The target is a DUF3299 domain-containing protein.

Target sequence: MMKRLLLSLTFALFALPALAEVRTFDWLELIPEDELKLLQDQAVVDHDGEPVAPDYSESTPVLALNGAEGRLPGYIVPVTITEDNKISEFFVVPYFGACIHVPPPPPNQIVFAAPKEPIEMTEIWAAYWVYGKLEVKPTRNSVAQSHYVIEVEKVEPWE

Starting minibinder: SSEEKMHELMEFMKKIGEKYKELLEKSEGKDDEELEKELEKLFKEMGKLWRKYMPERIRERLEQQ

The two are predicted to dock like this:
């Protein structure tokens, strides 16, 4: 009785699931810690109490994120549209209107995607989950510059 | 947590997106002077709030280290 109970407890400890839940990337974890500390020190207000935008003169990627799998919440900025009206190249940005109505974010706050299969047309005001593998890889085109690429597995509404 | 704050920000952005969509529908898809002024105002307000919110997000992210 006691031996079987002790073995069951040990088995239960090993049986606790290593949950394989999809990790959610935080846009701020794409910023190196030393840059985050610098941004924190620059986060001041002007004479009218308005926040002063940080100086993004240097923007670098987090190298340890290369190959990380997860999902990124964001807005889709189409770059290339196929003849059948699908998106073959796009950026993911943390706020809508970036690169369209307002300037692009810094390169460590933009992620490029060129999925093997083009995705269905999206709405610029709608948020999406972009699932896939994040890579530290520079991209530059006429729309924006990014330090990251995501190898897209799927895209779905954020809801 | 930092993830909870990101979710709150996404909910806020969803409300801004709904307002954006309403403005486009009100114009019936036509670009006019009043629509442009309302869009400029909308994105200016979004930018102010984003910059106001960012220091707290950064602080909370660093505290999780």
């Amino acid at each position: 009785m006691m031996k079987r109970l002790l073995l069951s407890l040990t088995f239960a400890l090993f049986a606790l699931p290593a949950l394989a839940e999809v990790r959610t990337f935080d846009w701020l974890e794409l910023i190196p810690e030393d840059e985050l500390k610098l941004l924190q020190d620059q986060a001041v207000v002007d004479h009218d109490g308005e926040p002063v935008a940080p100086d993004y003169s240097e923007s670098t990627p987090v190298l340890a994120l290369n190959g990380a799998e997860g999902r990124l919440p964001g807005y889709i900025v189409p770059v290339t549209i196929t003849e059948d009206n699908k998106i073959s190249e796009f950026f993911v940005v943390p706020y809508f209107g970036a690169c369209i109505h307002v300037p692009p974010p810094p390169p460590n706050q933009i992620v490029f995607a060129a999925p093997k299969e083009p995705i269905e047309m999206t709405e610029i005001w709608a948020a999406y989950w972009v699932y896939g593998k994040l890579e530290v890889k520079p991209t530059r085109n006429s729309v924006a510059q990014s330090h990251y690429v995501i190898e897209v597995e799927k895209v779905e509404p954020w809801e | 947590s930092s993830e909870e704050k990101m979710h709150e920000l996404m909910e806020f952005m969803k409300k801004i997106g709904e307002k954006y969509k309403e403005l486009l529908e009100k114009s019936e898809g036509k670009d006019d002077e009043e629509l442009e002024k309302e869009l400029e105002k909308l994105f200016k307000e979004m930018g102010k709030l984003w910059r106001k919110y960012m220091p707290e997000r950064i602080r909370e992210r660093l505290e999780q280290q």

All structures and binding effects described here are computed predictions, not laboratory measurements.

Q: Round 1 makes two swaps in the binder, glutamate 11 to aspartate and isoleucine 58 to valine. What happens?

A: Computed binding goes down, so the starting design remains the baseline. Ile58 rests against the target's Leu28, Leu36, Leu39 and Gln40, and the shorter valine misses Leu39. Asp11 still meets the target's Trp158 but puts its negative charge near Glu159. Thinner packing or repulsion could be responsible.

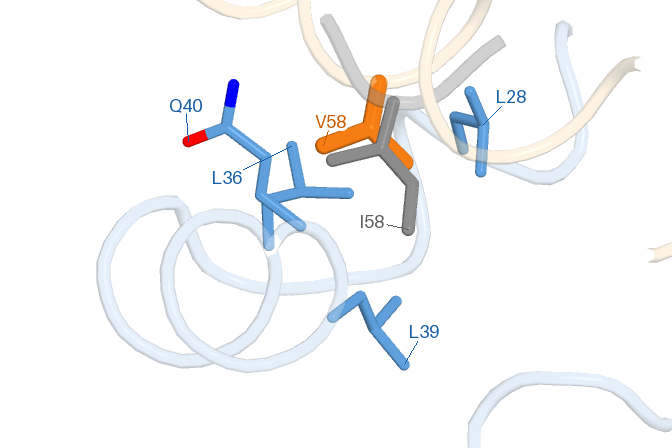
Isoleucine 58 to valine, with the old side chain gray, the new one orange, and target Leu28, Leu36, Leu39 and Gln40 blue. Each close-up shows one of several predicted models, with close polar atoms joined by dashes; the text goes by what most predictions agree on, which may be fewer bonds.

Q: What does arginine 59 to lysine do?

A: Predicted binding holds steady, and the baseline stays. Both side chains are positive and only graze the target's Gln40. Elsewhere, binder Met10 slips off target Pro73 and Tyr75 at no apparent cost.

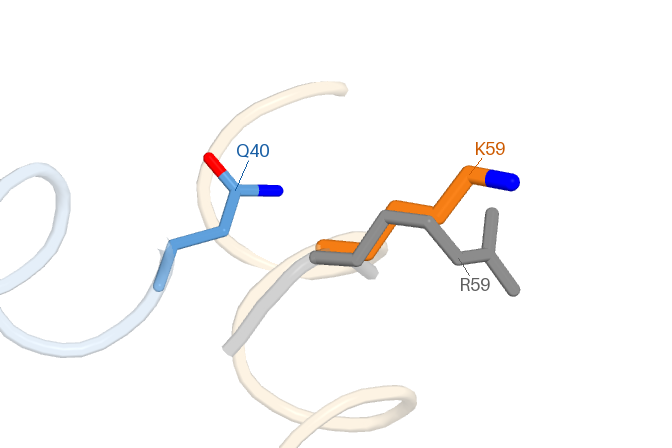
Arginine 59 to lysine, beside target Gln40.

Q: How about serine 2 to aspartate with phenylalanine 43 to serine?

A: The pair roughly matches the baseline in silico and is not kept. Position 2 trades a hydrogen bond with target Asp26 for a meeting of like charges. Phe43 covers the target's Phe96, Gly97, His101 and Val102, whereas serine reaches only His101. New contacts may compensate: binder Leu24 finds target Trp125, and binder Leu39 and Glu40 settle against His101.

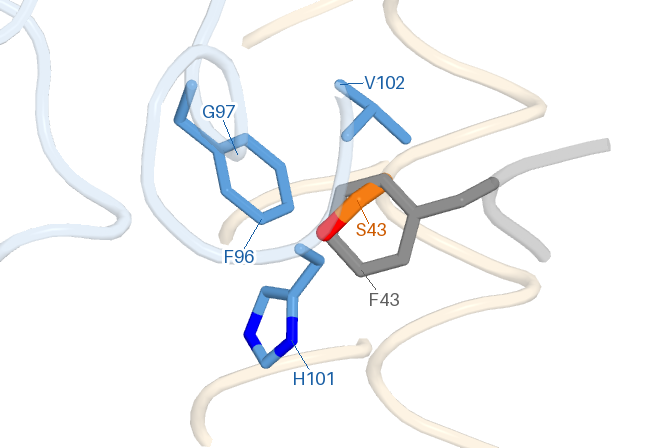
Phenylalanine 43 to serine, with target Phe96, Gly97, His101 and Val102.

Q: What comes of glutamate 40 to aspartate plus tryptophan 50 to tyrosine?

A: This round is predicted to stabilize the complex, and both swaps enter the baseline. Position 40 has no lasting contact with the target before or after, and tyrosine lies against the target's Pro94 and Tyr95 just as tryptophan does. The smaller ring may fit more comfortably, but the contacts neither explain the gain nor single out a swap.

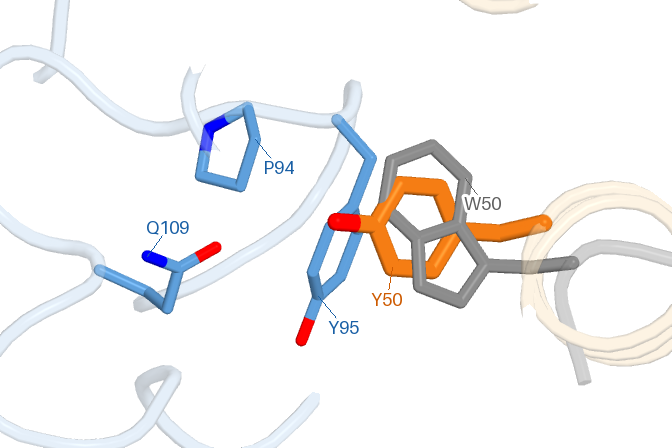
Tryptophan 50 to tyrosine, with target Pro94, Tyr95 and Gln109.

Q: How do glutamate 3 to threonine and leucine 62 to valine fare?

A: They underperform the baseline in silico. Position 3 only brushes the target either way, and Val62 keeps leucine's target partners, Leu36, Lys37 and Gln40. A salt bridge from binder Lys48 to target Glu50 disappears, and valine generally suits a helix less well than leucine. Either might contribute.

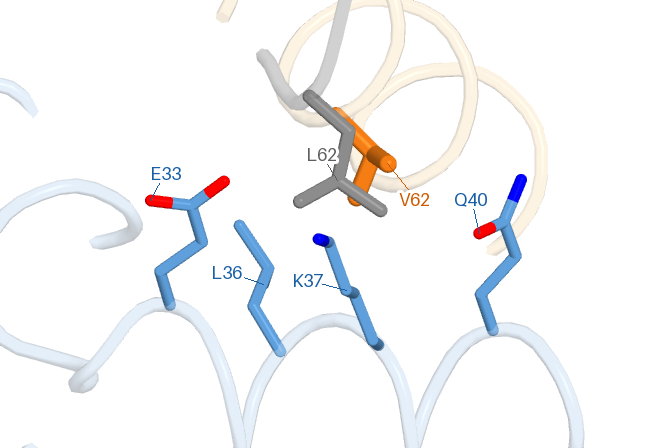
Leucine 62 to valine, with target Glu33, Leu36, Lys37 and Gln40.

Q: What about serine 2 to methionine and arginine 51 to serine?

A: Computed binding drops. Methionine gives up Ser2's hydrogen bond to target Asp26, and the short Ser51 no longer reaches the target's Pro51 and Ala53 as arginine does. Binder Tyr50 also leaves target Pro94. Each swap removes an interaction, so they may share the cost.

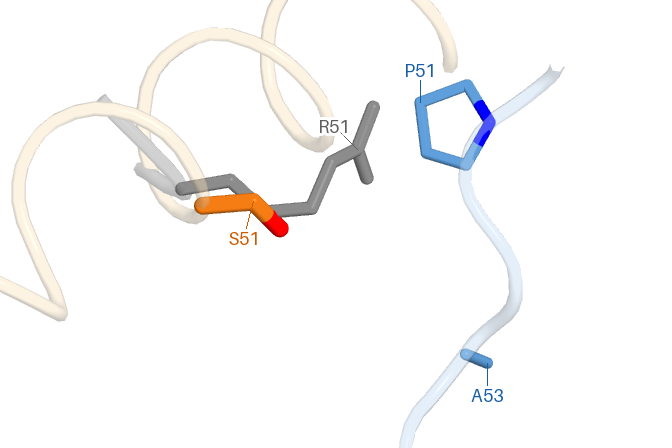
Arginine 51 to serine, near target Pro51 and Ala53.

Q: Round 7 tries lysine 52 to glutamine and arginine 57 to valine. Which way does it go?

A: The swaps are predicted to destabilize the complex. Gln52 sits more snugly on target Pro51 than lysine does. Val57 keeps touching target Leu28 but cannot replace arginine's salt bridge to Asp26, which seems the likelier cause.

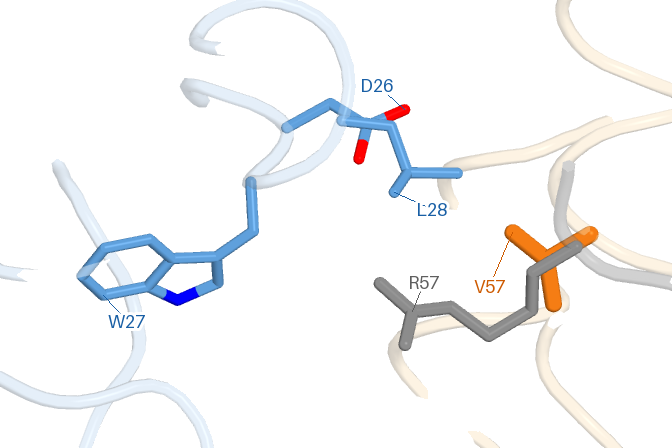
Arginine 57 to valine, with target Asp26, Trp27 and Leu28.

Q: And arginine 57 to lysine, on its own?

A: Computed binding goes down sharply. Despite keeping the charge, lysine loses the bridge to target Asp26 and only skims Leu28. The binder's first helix also sheds contacts at Ser2, His7 and Met10. This site appears to need the reach and the broad, hydrogen-bonding tip of arginine.

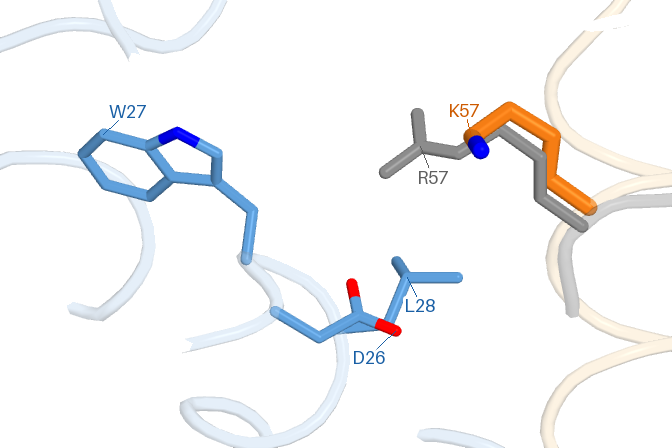
Arginine 57 to lysine, with target Asp26, Trp27 and Leu28.

Q: What follows from tyrosine 50 to phenylalanine with proline 55 to leucine?

A: Predicted binding is about the same, so the baseline stands. Phe50 keeps the target's Pro94 and Tyr95, suggesting that tyrosine's hydroxyl is dispensable. Leu55 makes fuller contact with target Ala43 than proline does, but losses elsewhere, including binder Met46 against target Phe96, may offset that.

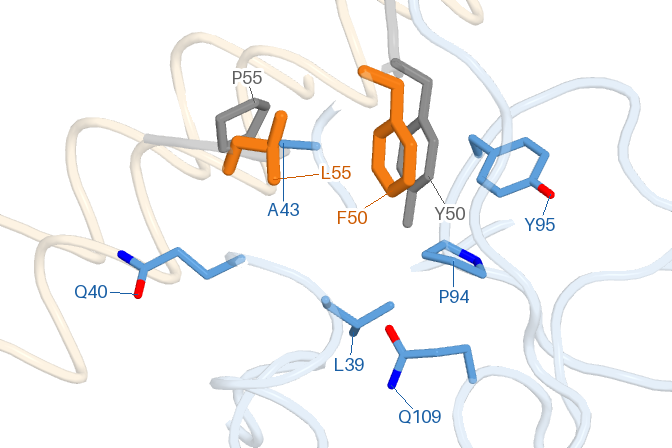
Tyrosine 50 to phenylalanine and proline 55 to leucine, with target Ala43, Pro94 and Tyr95.

Q: How does the design respond to tyrosine 20 to aspartate and lysine 48 to histidine?

A: It underperforms badly in silico, and the binder can no longer be placed reliably on the target. In the baseline, Tyr20 nestles among the target's Phe96, His101, Ile124 and Trp125 and hydrogen-bonds to His101, while binder Lys48 pairs with target Glu50. A small, charged aspartate is probably a poor match for that aromatic patch, though the swaps cannot be judged separately.

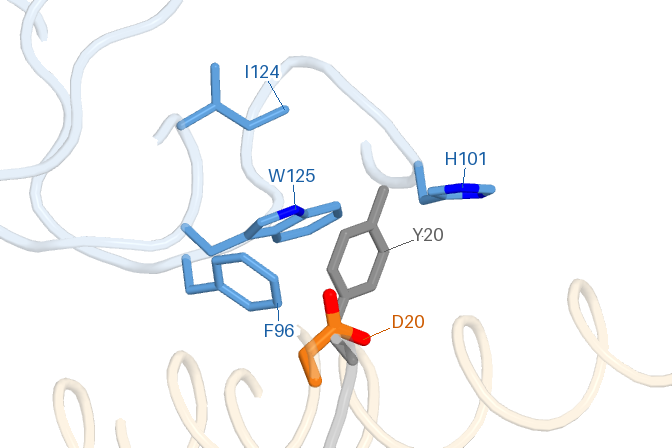
Tyrosine 20 to aspartate, with target Phe96, His101, Ile124 and Trp125.

Q: What is the effect of glycine 17 to proline?

A: It is predicted to destabilize the complex greatly. Proline presses on the target's Phe96 and Trp125, which glycine hardly reaches. Yet binder Ser2, His7 and Met10 lose their holds on target Asp26, Trp158 and Pro73, respectively. Proline lacks the backbone hydrogen that helices rely on, so it may distort this one.

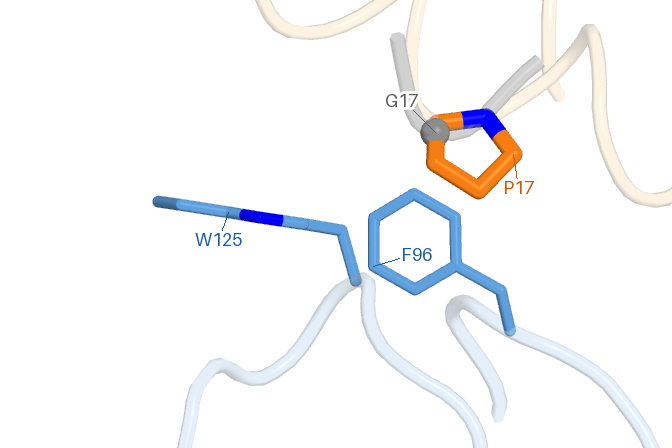
Glycine 17 to proline, beside target Phe96 and Trp125.

Q: Where do arginine 57 to proline and leucine 62 to asparagine lead?

A: Computed binding falls steeply, and the binder shifts on the target. The bridge to target Asp26 is gone, with Pro57 merely skirting the target's Leu39 through Ala43. Polar Asn62 abandons leucine's place on target Leu36, Lys37 and Gln40, and binder Ile58 loses packing too. A disturbed helix and a lost hydrophobic anchor are both plausible causes.

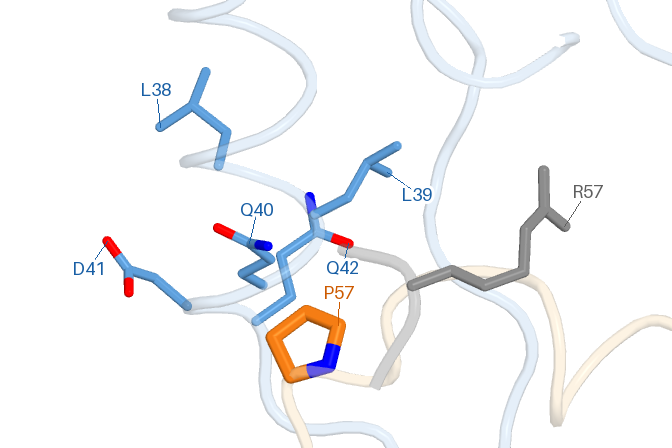
Arginine 57 to proline, with the old binder overlaid on the new pose near target Leu38 through Gln42.

Q: What happens with lysine 21 to glutamate and tyrosine 50 to phenylalanine?

A: There is little change in computed binding, and neither swap is kept. Glu21 leans on target Trp125 as lysine does, perhaps because both offer a short hydrocarbon stretch. Phe50 keeps target Tyr95 but not Pro94. Binder Lys48 also loses its bridge to target Glu50, suggesting that this pairing is not essential.

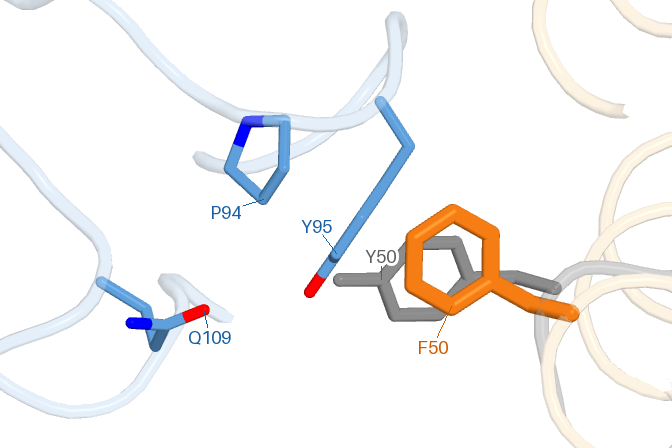
Tyrosine 50 to phenylalanine, with target Pro94, Tyr95 and Gln109.

Q: Round 14 brings glycine 47 to alanine and methionine 54 to glutamine. What is the result?

A: The design outperforms the baseline in silico and replaces it. Ala47 lightly touches target Tyr95, where glycine has no regular contact, and Gln54 stays at the fringe of target Leu28, like methionine. Alanine may steady the helix, but such small contact changes leave the cause open.

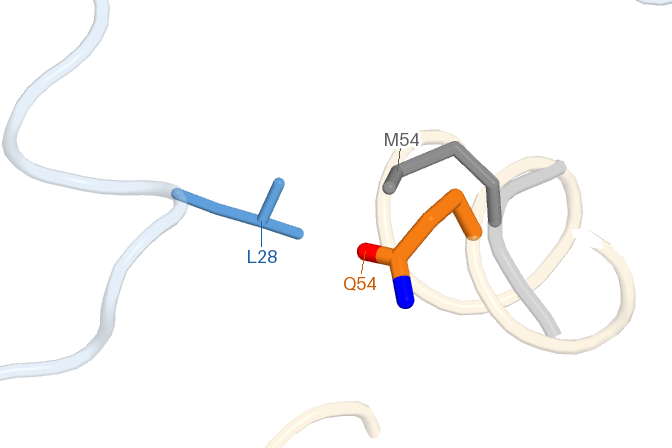
Methionine 54 to glutamine, near target Leu28.

Q: What does phenylalanine 43 to leucine do alone?

A: Computed binding goes up, and Leu43 joins the baseline. Leucine retains the target's Phe96 and His101 while letting go of Gly97. Elsewhere, binder Lys21 gains a salt bridge to target Glu123, and binder Tyr20 leaves target Ile124. A smaller hydrophobic side chain may let the helices settle more favorably.

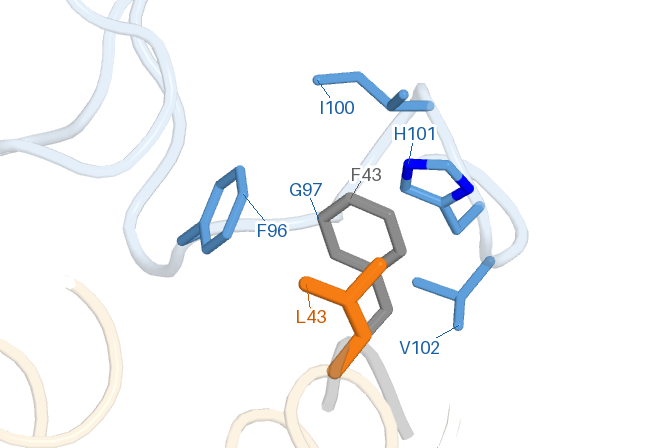
Phenylalanine 43 to leucine, with target Phe96, Gly97, Ile100, His101 and Val102.

Q: How about leucine 43 to aspartate with glutamine 54 to serine?

A: The pair is predicted to destabilize the complex severely. Asp43 hydrogen-bonds to target His101 but loses Phe96, and binder Lys21 parts from target Glu123. Ser54 gives up a faint touch on target Leu28. Since serine at position 43 is tolerated in round 3, the trouble may be partly burying a charge, more than losing bulk.

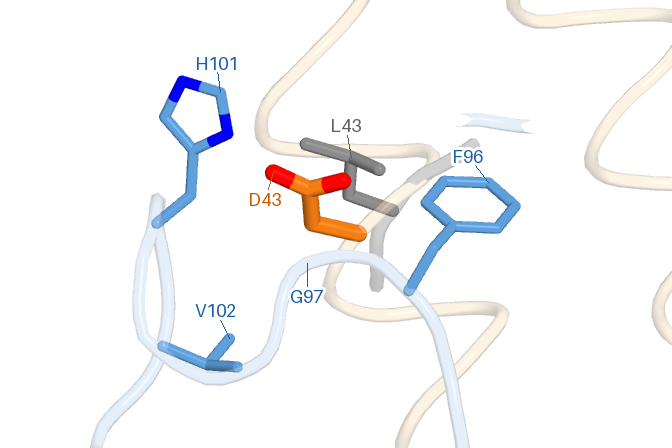
Leucine 43 to aspartate, with target Phe96, Gly97, His101 and Val102.

Q: What if glycine 17 to proline comes with leucine 24 to tyrosine?

A: The combination underperforms in silico. Tyr24 takes over leucine's contact with target Trp125, and Pro17 again meets the target's Phe96 and Trp125. However, binder Met13 comes away from target Tyr75 and Tyr95, and the bridge to target Glu123 breaks. That again fits a helix distorted by proline.

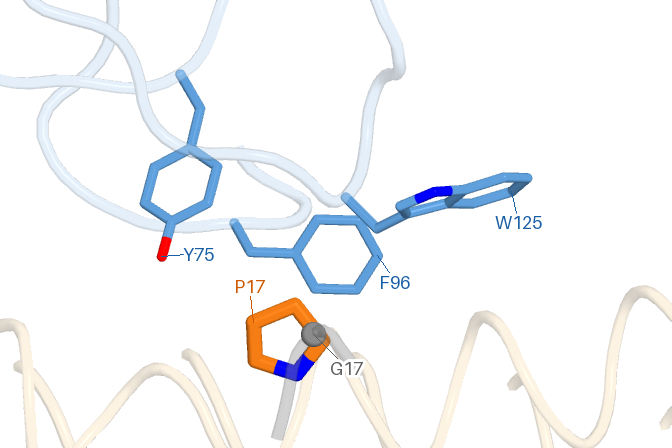
Glycine 17 to proline, with target Tyr75, Phe96 and Trp125.

Q: How do glutamate 11 to serine and lysine 21 to leucine compare with the baseline?

A: Computed binding goes down, and the swaps are dropped. Ser11 scarcely reaches target Trp158, against which glutamate rests. Leu21 stays on target Trp125 but cannot form a salt bridge with Glu123, and binder Tyr20 loses its own contact with Trp125. Any of these losses could matter.

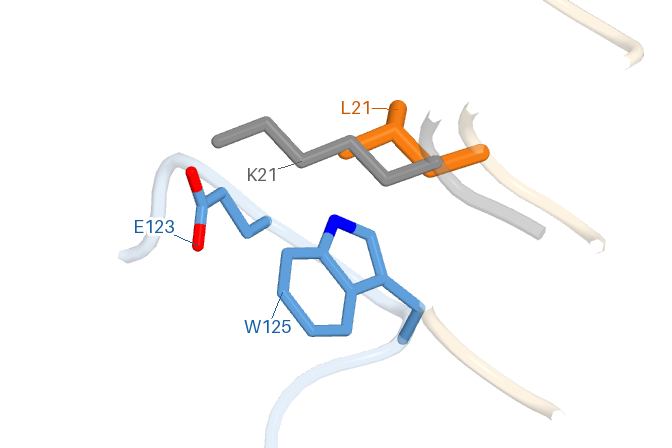
Lysine 21 to leucine, with target Glu123 and Trp125.

The best design comes from round 15. It far outperforms the start in silico, with a confidently predicted interface. It carries glutamate 40 to aspartate, phenylalanine 43 to leucine, glycine 47 to alanine, tryptophan 50 to tyrosine and methionine 54 to glutamine.

Final sequence: SSEEKMHELMEFMKKIGEKYKELLEKSEGKDDEELEKELDKLLKEMAKLYRKYQPERIRERLEQQ

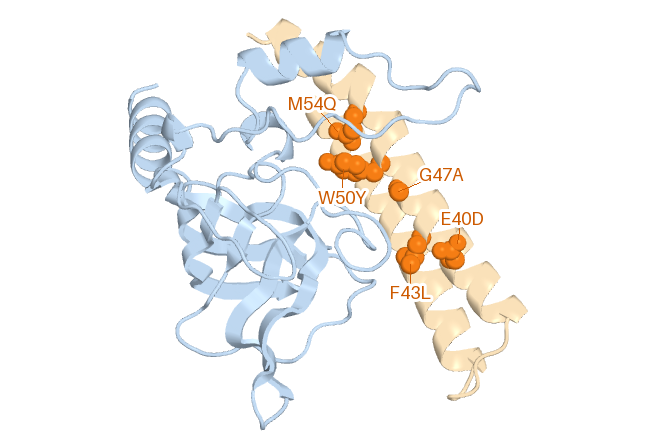
The whole final complex, with the target pale blue, the binder pale orange, and side chains that differ from the start as orange spheres.

For this target, the predictions favor two intact helices that cover its hydrophobic patches and pair with nearby acidic residues. On the binder's first helix, that means an aromatic Tyr20 against target Phe96 and Trp125, with a positive Lys21 reaching target Glu123. The binder's nonpolar Met10 and Met13, never swapped here, cover target Pro73, Trp158, Tyr75 and Tyr95.

On the second helix, they favor leucine at 43 against target Phe96 and His101, and tyrosine or phenylalanine at 50 beside target Tyr95. Position 57 calls for arginine to bridge to target Asp26. Full-sized aliphatic side chains at 58 and 62 appear to suit the surface around target Leu36, although that evidence comes from paired swaps, as does the case for binder Asp40, Ala47, Tyr50 and Gln54.

The predictions argue against proline at binder positions 17 or 57, aspartate at 20 or 43, and treating lysine as a stand-in for Arg57.